# A nanobody against a DjlA N-terminal domain protein

The target was a Rhodobacterales protein annotated as containing a co-chaperone DjlA N-terminal domain. The binding site combined helical surfaces with their adjoining loops. All structures and changes in binding described here were computed, not measured.

Target sequence: MIRVNILQRNNKDKGGPPLPDLPHALTPEDCLIAVMMTVSLSDGQIRTSELLRIEEIVDHLPVFASYDADRIKQVSQTVFDLMSEEDGLDALFGLVRENLPNHLWETAYAMACDVAAADAVMREGELRLLEEIRYELNIDRLHAAAIERGARARHMTL

Starting nanobody: EVQLVESGGGLVQPGGSLRLSCAASDYTLGTNRNGWYRQAPGKGREFVAAILGADLTSYADSVKGRFTISRDNSKNTVYLQMNSLRAEDTAVYYCAALRGIRLSDSYWGQGTQVTVSS

Structure prediction before any mutation:
Amino acid sequence: MIRVNILQRNNKDKGGPPLPDLPHALTPEDCLIAVMMTVSLSDGQIRTSELLRIEEIVDHLPVFASYDADRIKQVSQTVFDLMSEEDGLDALFGLVRENLPNHLWETAYAMACDVAAADAVMREGELRLLEEIRYELNIDRLHAAAIERGARARHMTL
Amino acid sequence: EVQLVESGGGLVQPGGSLRLSCAASDYTLGTNRNGWYRQAPGKGREFVAAILGADLTSYADSVKGRFTISRDNSKNTVYLQMNSLRAEDTAVYYCAALRGIRLSDSYWGQGTQVTVSS
Repeated sequence: MIRVNILQRNNKDKGGPPLPDLPHALTPEDCLIAVMMTVSLSDGQIRTSELLRIEEIVDHLPVFASYDADRIKQVSQTVFDLMSEEDGLDALFGLVRENLPNHLWETAYAMACDVAAADAVMREGELRLLEEIRYELNIDRLHAAAIERGARARHMTL
Repeated sequence: EVQLVESGGGLVQPGGSLRLSCAASDYTLGTNRNGWYRQAPGKGREFVAAILGADLTSYADSVKGRFTISRDNSKNTVYLQMNSLRAEDTAVYYCAALRGIRLSDSYWGQGTQVTVSS
């Protein structure tokens, strides 16, 4: 079971990271995928273009060179389980801060921006989630703007 | 105006079954994220089950194997089949259309009472 025991906190209104002694369910690579998946779930749907972009990123970027792509289904189930709980998004960010090395926090933001840019329409839920990610992963304002601009540039069409 | 209306609650003996329904109006449930939550007296609201798309489902550990969430898009309705009911399942059950990044962004029904007692 890779599920985090968020229910031990026993509150619907209190967010927070898991206690430090809880089992680690996520590798750094899992955390990157989990952040991308939250973008896909942010307006209540998973879009095919976003899933294809996540798979493309996993297939092509060096950080995933050793990653078993079959694990993407497991991570997506974990994200769906967490996002169904009252404070699940806050718990997810707690896990990411705990398990993803700080030097990859901007990488996580960049990947989230690429998923959000995968189709022609940026949904309000995706914009709100990108704001949450910037805050939770302490993304420098100027770096965030540059990352966002780069993602848009990569997804322009002729 | 968006409305979610739960039905199918009632009094049932331990080991019994109930099927809850949640019919939506002015909102298409479709392949969107929908869920069931419950609240027992004096406790916070607790996740029960959720469905997204055709076949992605999630269940609280306390109900796995006993409860099944399903959706009939032709009726714009989501269901919760509850089998092997226990006293600790007693609660008001709420249907939710999970439309945002947080549960506070969801549309909620008024709830239906389920009471499990001998």

Numbering runs sequentially along each chain, without an antibody scheme. In the starting model, the binder's CDR2 gathered around target Phe80, while CDR1 and CDR3 made backbone hydrogen bonds to target Gly44 and Ser42. CDR3 also reached target Leu89, Asp90 and Glu132, and the framework met the target's Ser84–Glu86 stretch.

Each candidate carried substitutions in the best binder so far, called the reference, and was compared with it.

## Asn32Arg and Arg33Met

With Asn32Arg and Arg33Met introduced, predicted affinity fell. The binder docked differently: Met33 lay against target Leu127, Arg128 and Glu131, abandoning the backbone bond to target Gly44. Arg32 came near target Arg141, a potentially repulsive pairing.

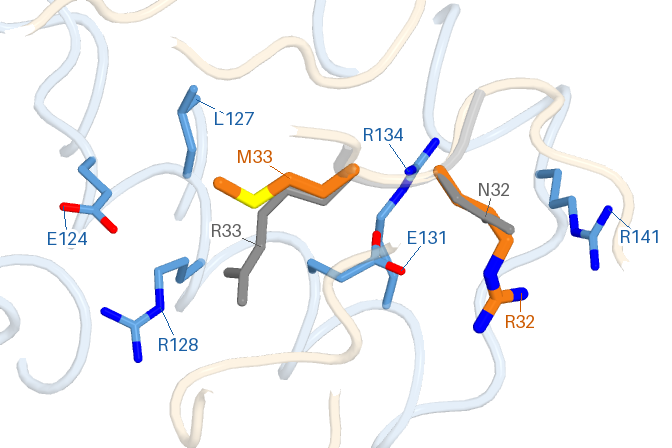
Asn32Arg and Arg33Met (old side chains gray, new orange) near target Leu127, Arg128, Glu131 and Arg141 (blue), with the old binder superimposed on the new placement. In every panel, a dashed line is a polar contact in that particular model; some don't hold up in repeat predictions, and the text doesn't count them.

## Leu98Thr and Arg102Asn

Given Leu98Thr and Arg102Asn, the candidate was expected to fall far short of the reference. In a different docking, Thr98 hydrogen-bonded to target Glu131, but Asn102 found no stable partner. A short, neutral amide could not reproduce arginine's salt bridges to target Asp90 and Glu132.

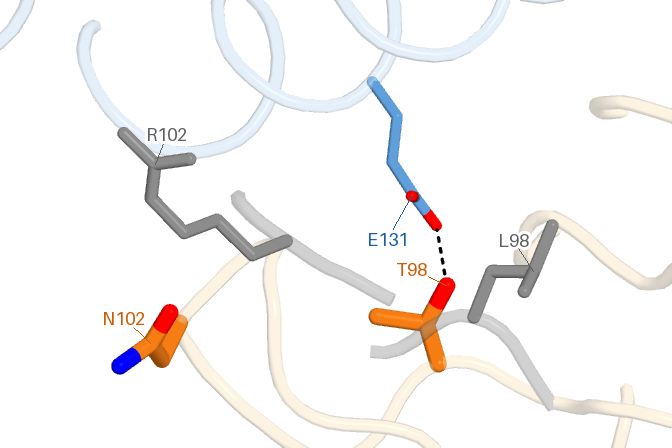
Leu98Thr and Arg102Asn with target Glu131, the old binder superimposed on the new placement.

## Ser58Asn and Ile101Tyr

Ser58Asn with Ile101Tyr was predicted to be strongly unfavorable, and no reliable complex emerged. Ser58 had hydrogen-bonded to target Asp81, and Ile101 had rested against target Ser42 and Leu89. Either larger replacement might have crowded its site.

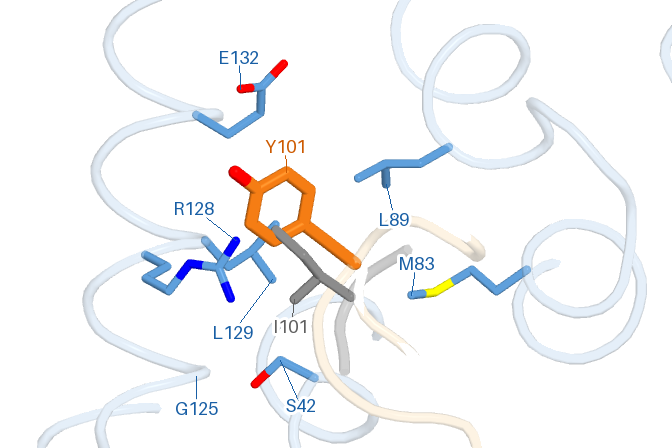
Ile101Tyr among target Ser42, Leu89 and Leu129.

## Arg33Met and Leu103Val

In silico, Arg33Met with Leu103Val raised affinity, and this candidate became the reference. Met33 kept the backbone bond to target Gly44 and the contact with target Phe80, and also reached target Ser84. Val103 added the same serine to its contact with target Glu86. Uncharged methionine plausibly suited the aromatic surface, although the gain belonged to the pair.

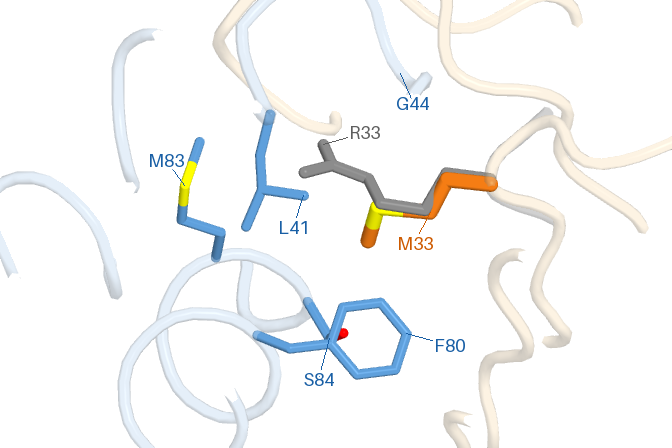
Arg33Met beside target Gly44, Phe80 and Ser84.

## Ser58Ile and Arg99His

With Ser58Ile and Arg99His, the binder ended up with much weaker predicted binding and no dependable docking. Arg99 had only grazed target Asp43, so suspicion fell on Ile58, which had no hydroxyl to offer target Asp81.

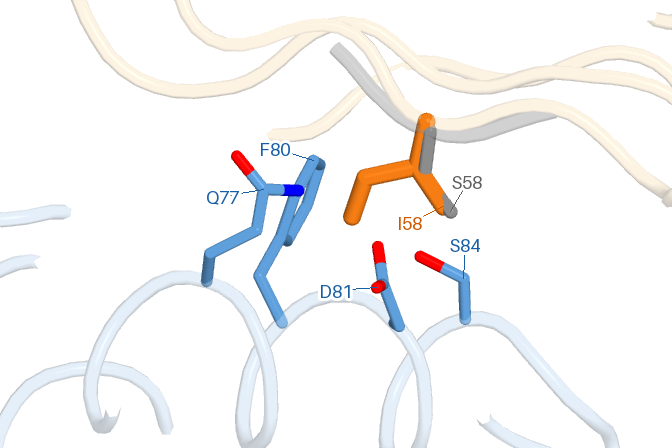
Ser58Ile near target Phe80 and Asp81, superimposed on the reference's placement.

## Leu98Tyr and Ile101Val

The candidate carrying Leu98Tyr and Ile101Val had far lower computed affinity. Leu98 had skirted target Asp43 and Gly44, whereas Tyr98 met target Arg128 in a rearranged complex. Val101 kept hydrophobic contacts but lost the backbone bond to target Ser42. The bulky ring may have displaced CDR3.

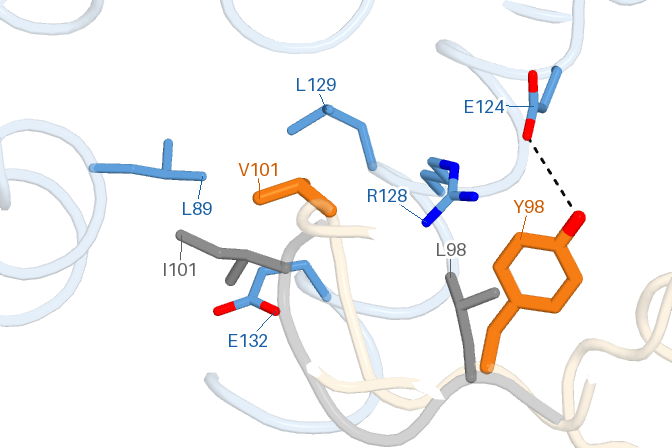
Leu98Tyr and Ile101Val near target Leu89, Arg128 and Leu129, with the old binder superimposed on the new placement.

## Ser58Gln and Ile101Val

Once Ser58Gln and Ile101Val were introduced, predicted affinity dropped sharply. Gln58 still touched target Phe80 and Asp81 but made no hydrogen bond, perhaps being too long. Val101 lost both the backbone bond to target Ser42 and the contact with target Glu132.

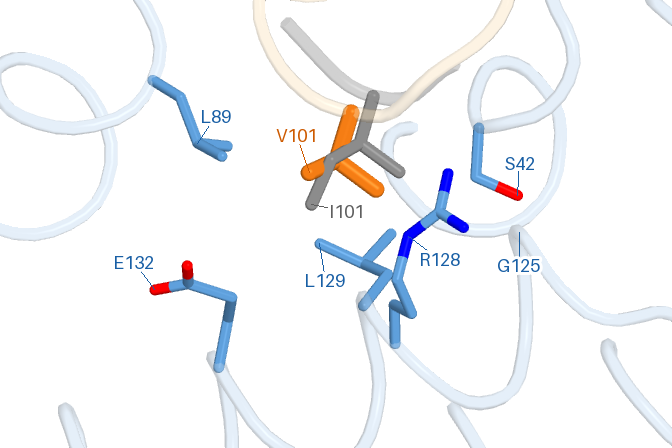
Ile101Val among target Ser42, Leu89 and Leu129.

## Asn32Leu and Asp105Glu

Asn32Leu with Asp105Glu was expected to leave the binder well behind the reference, and its position became uncertain. In the reference, Asn32 lay against target Gln45 and Asp105 formed a salt bridge with target Arg128. Lost polarity or a longer acid could have mattered, but the contacts did not settle it.

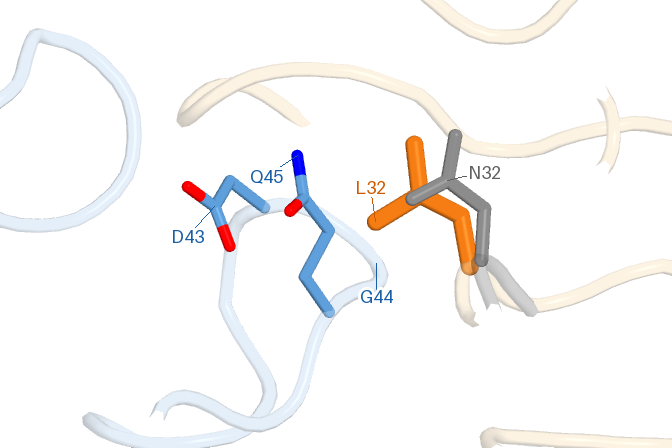
Asn32Leu near target Asp43, Gly44 and Gln45, superimposed on the reference's placement.

## Gly100Gln and Arg102Ser

Gly100Gln with Arg102Ser was computed to be highly unfavorable, yielding no trustworthy complex. Serine removed the charge that paired with target Asp90 and Glu132. Glutamine added bulk where glycine had brushed the target's Ser42–Gly44 segment.

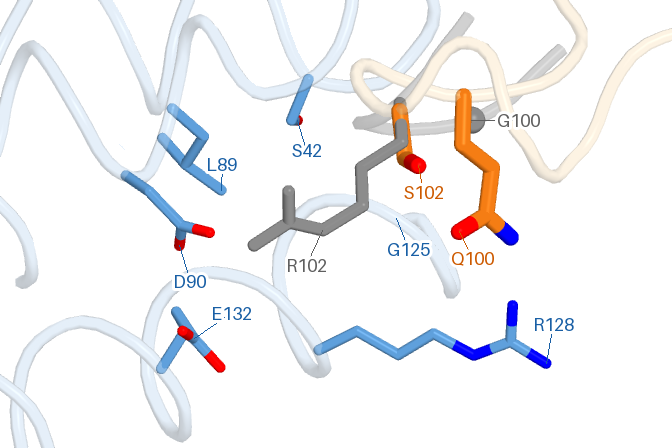
Gly100Gln and Arg102Ser with target Ser42, Asp90 and Glu132.

## Leu52Phe and Ser58Gly

In the model, Leu52Phe with Ser58Gly greatly lowered affinity and left the docking unresolved. Leu52 had fitted against target Gln45, Ile46 and Phe80, where a ring may have been too large. Glycine, meanwhile, removed the hydroxyl facing target Asp81.

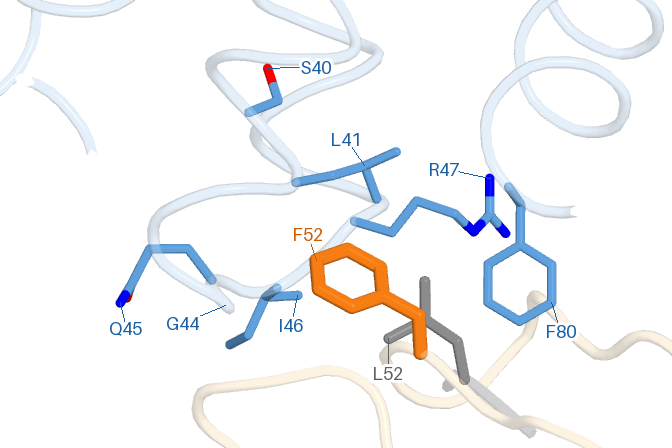
Leu52Phe near target Gln45, Ile46 and Phe80.

## Ile101Arg and Arg102Lys

As for Ile101Arg and Arg102Lys, the binder was predicted to bind much worse, with no convincing placement. Arg101 brought charge to a position facing target Leu89 and Leu129. Lys102 stayed positive but lacked the broad guanidinium group that had engaged target Asp90 and Glu132.

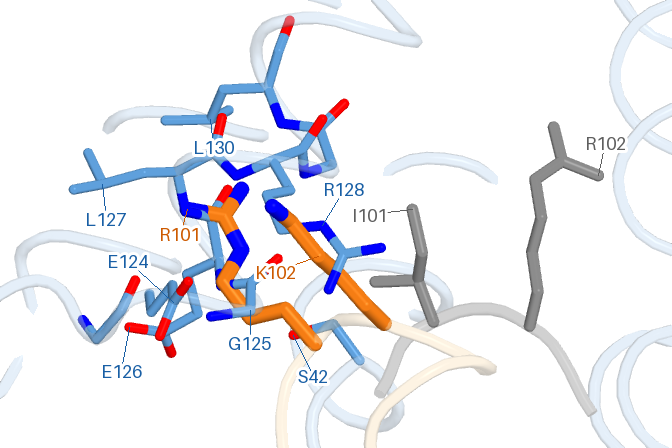
Ile101Arg and Arg102Lys near target Ser42, Arg128 and Leu129, superimposed on the reference's placement.

## Arg102Glu and Val103Ile

The Arg102Glu and Val103Ile candidate showed far lower modelled affinity and could not be placed reliably. Reversing the charge opposite target Asp90 and Glu132 probably mattered more than adding one carbon beside target Ser84 and Glu86.

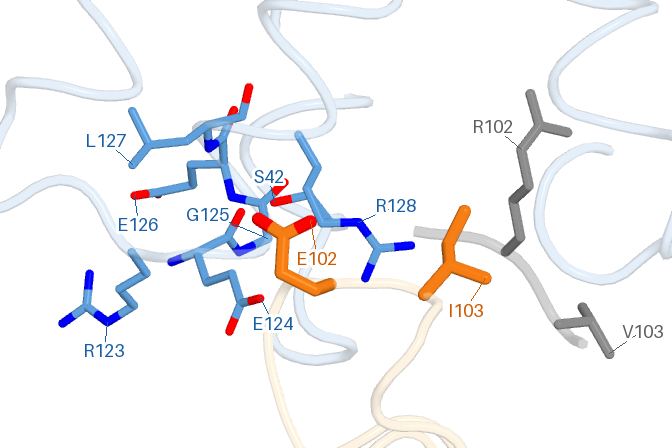
Arg102Glu and Val103Ile with target Ser42, Glu124 and Arg128, superimposed on the reference's placement.

## Ala50Pro and Leu56Gly

With Ala50Pro and Leu56Gly in place, predicted affinity fell steeply, and no credible complex formed. Both original residues had touched target Phe80. Glycine stripped away hydrophobic cover, and proline may have distorted the strand.

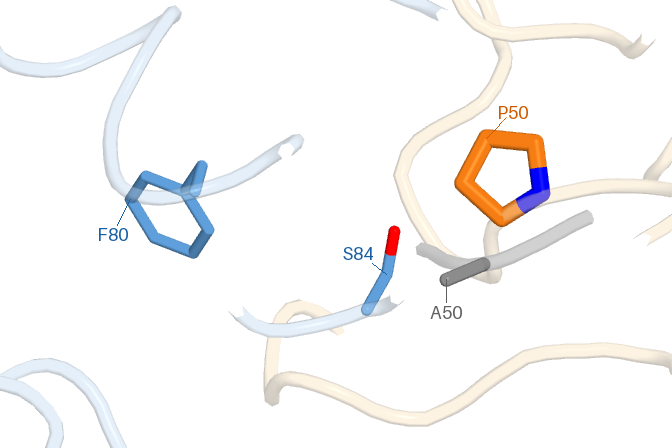
Ala50Pro beside target Phe80 and Ser84.

## Asn32Lys and Ser58Phe

Given Asn32Lys and Ser58Phe, the candidate was expected to trail the reference badly, and its docking was unreliable. Phenylalanine replaced the small hydrogen-bond donor at target Asp81 with a large nonpolar ring. The effect of lysine near target Gln45 could not be separated.

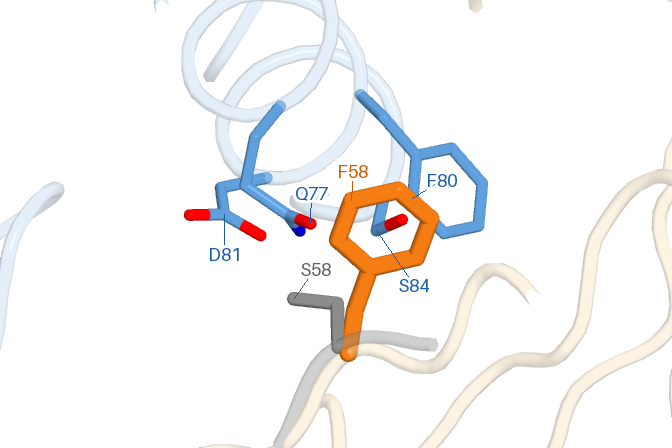
Ser58Phe near target Phe80 and Asp81, superimposed on the reference's placement.

## Met33Ile and Ile101Ser

Met33Ile with Ile101Ser was predicted to be unfavorable. The binder shifted, though both backbone bonds survived. Branched Ile33 touched target Phe80 but lacked methionine's packing against target Gly44 and Ser84. Ser101 gave up isoleucine's side-chain contacts, including target Leu89 and Leu129.

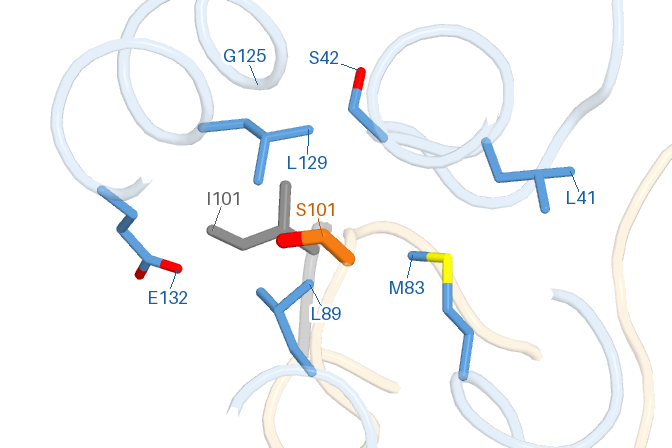
Ile101Ser with target Ser42, Leu89 and Leu129.

## Ile51Met and Ile101Val

In silico, Ile51Met with Ile101Val left affinity about unchanged, and the reference was kept. Residue 51 remained marginal to target Phe80. Val101 lost the backbone bond to target Ser42 and the contact with target Glu132, but gained target Met83. Valine thus seemed tolerable, which pointed to Tyr98 and Gln58 as the likelier causes of the earlier losses.

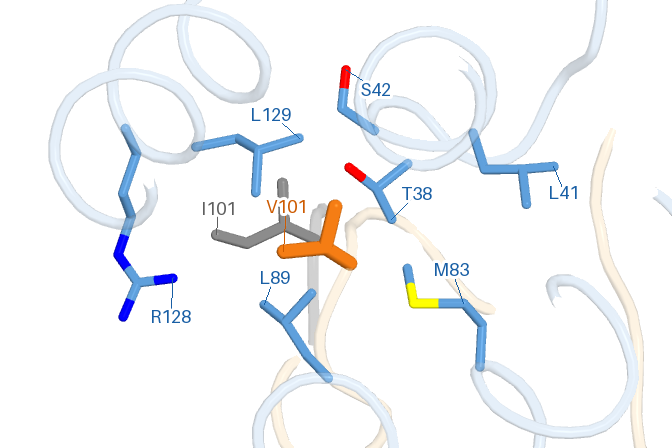
Ile101Val among target Ser42, Met83, Leu89 and Leu129.

## Arg102Ser and Val103Leu

With Arg102Ser and Val103Leu, the binder came out much weaker in prediction. It shifted, Ser102 held no lasting contact, Leu103 lost target Ser84, and Ile101 left target Leu129. Since leucine merely restored the starting residue, the missing salt bridges were the more probable cause.

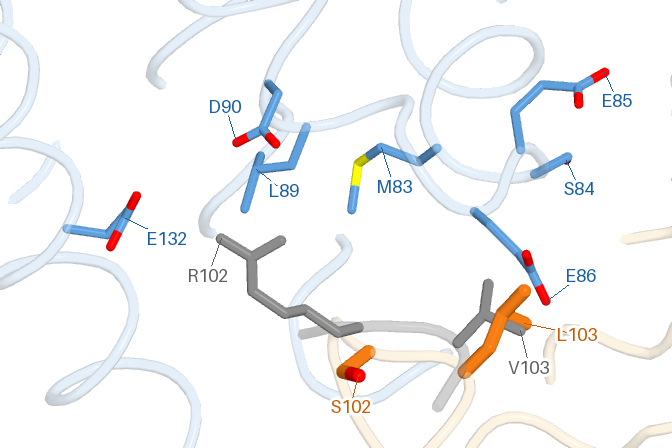
Arg102Ser and Val103Leu with target Ser84, Glu86, Asp90 and Glu132.

## Asn32Arg and Ile101Ala

The candidate with Asn32Arg and Ile101Ala had higher predicted affinity and became the reference. Arg32 lay against target Gln45, as asparagine had. Ala101 shed its side-chain contacts but kept the backbone bond to target Ser42, while the binder's Leu52 gained target Leu41. A smaller residue may have allowed closer seating, although similarly small serine had not helped alongside Ile33, and neither substitution was tested alone.

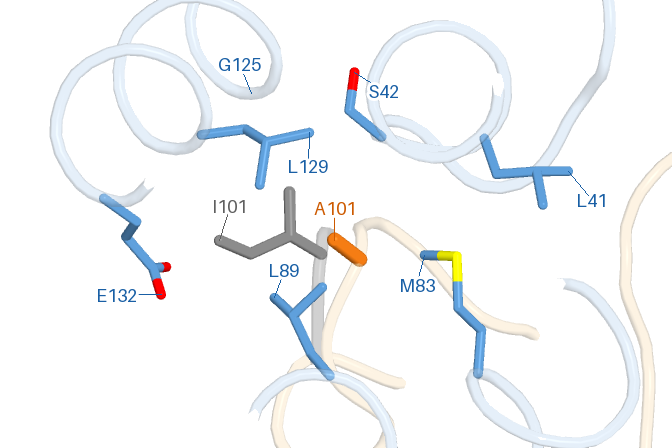
Ile101Ala with target Leu41, Ser42, Leu89 and Leu129.

## The resulting design

The best design carried Asn32Arg, Arg33Met, Ile101Ala and Leu103Val. It was predicted to bind far better than the starting nanobody, through a confidently modelled interface. Its first two substitutions had fared worse on their own, so their value apparently depended on CDR3.

Final nanobody: EVQLVESGGGLVQPGGSLRLSCAASDYTLGTRMNGWYRQAPGKGREFVAAILGADLTSYADSVKGRFTISRDNSKNTVYLQMNSLRAEDTAVYYCAALRGARVSDSYWGQGTQVTVSS

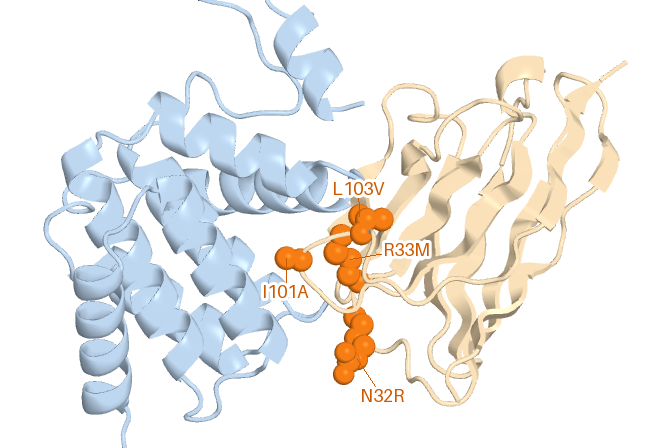
The final complex, with the target pale blue, the binder pale orange and the substituted side chains as orange spheres.

## What the target wants

The predictions favored hydrophobic cover for target Phe80 from binder Met33, Ala50, Leu52 and Leu56, with backbone bonds from binder positions 33 and 101 to target Gly44 and Ser42. They also favored serine at binder position 58 for target Asp81, and arginine at 102 for target Asp90 and Glu132. Every candidate replacing either fared far worse, though always with a second substitution.

Elsewhere on the binder, the best model paired Ala101 with Arg32 and set compact Val103 against target Ser84 and Glu86. It retained salt bridges from binder Arg45 to target Glu86 and from binder Asp105 to target Arg128, along with framework Tyr37 and Phe47 at target Ser84.

The predictions argued against bulky or charged side chains at binder position 101, added bulk at 98 or 100, and proline or glycine in the patch covering target Phe80.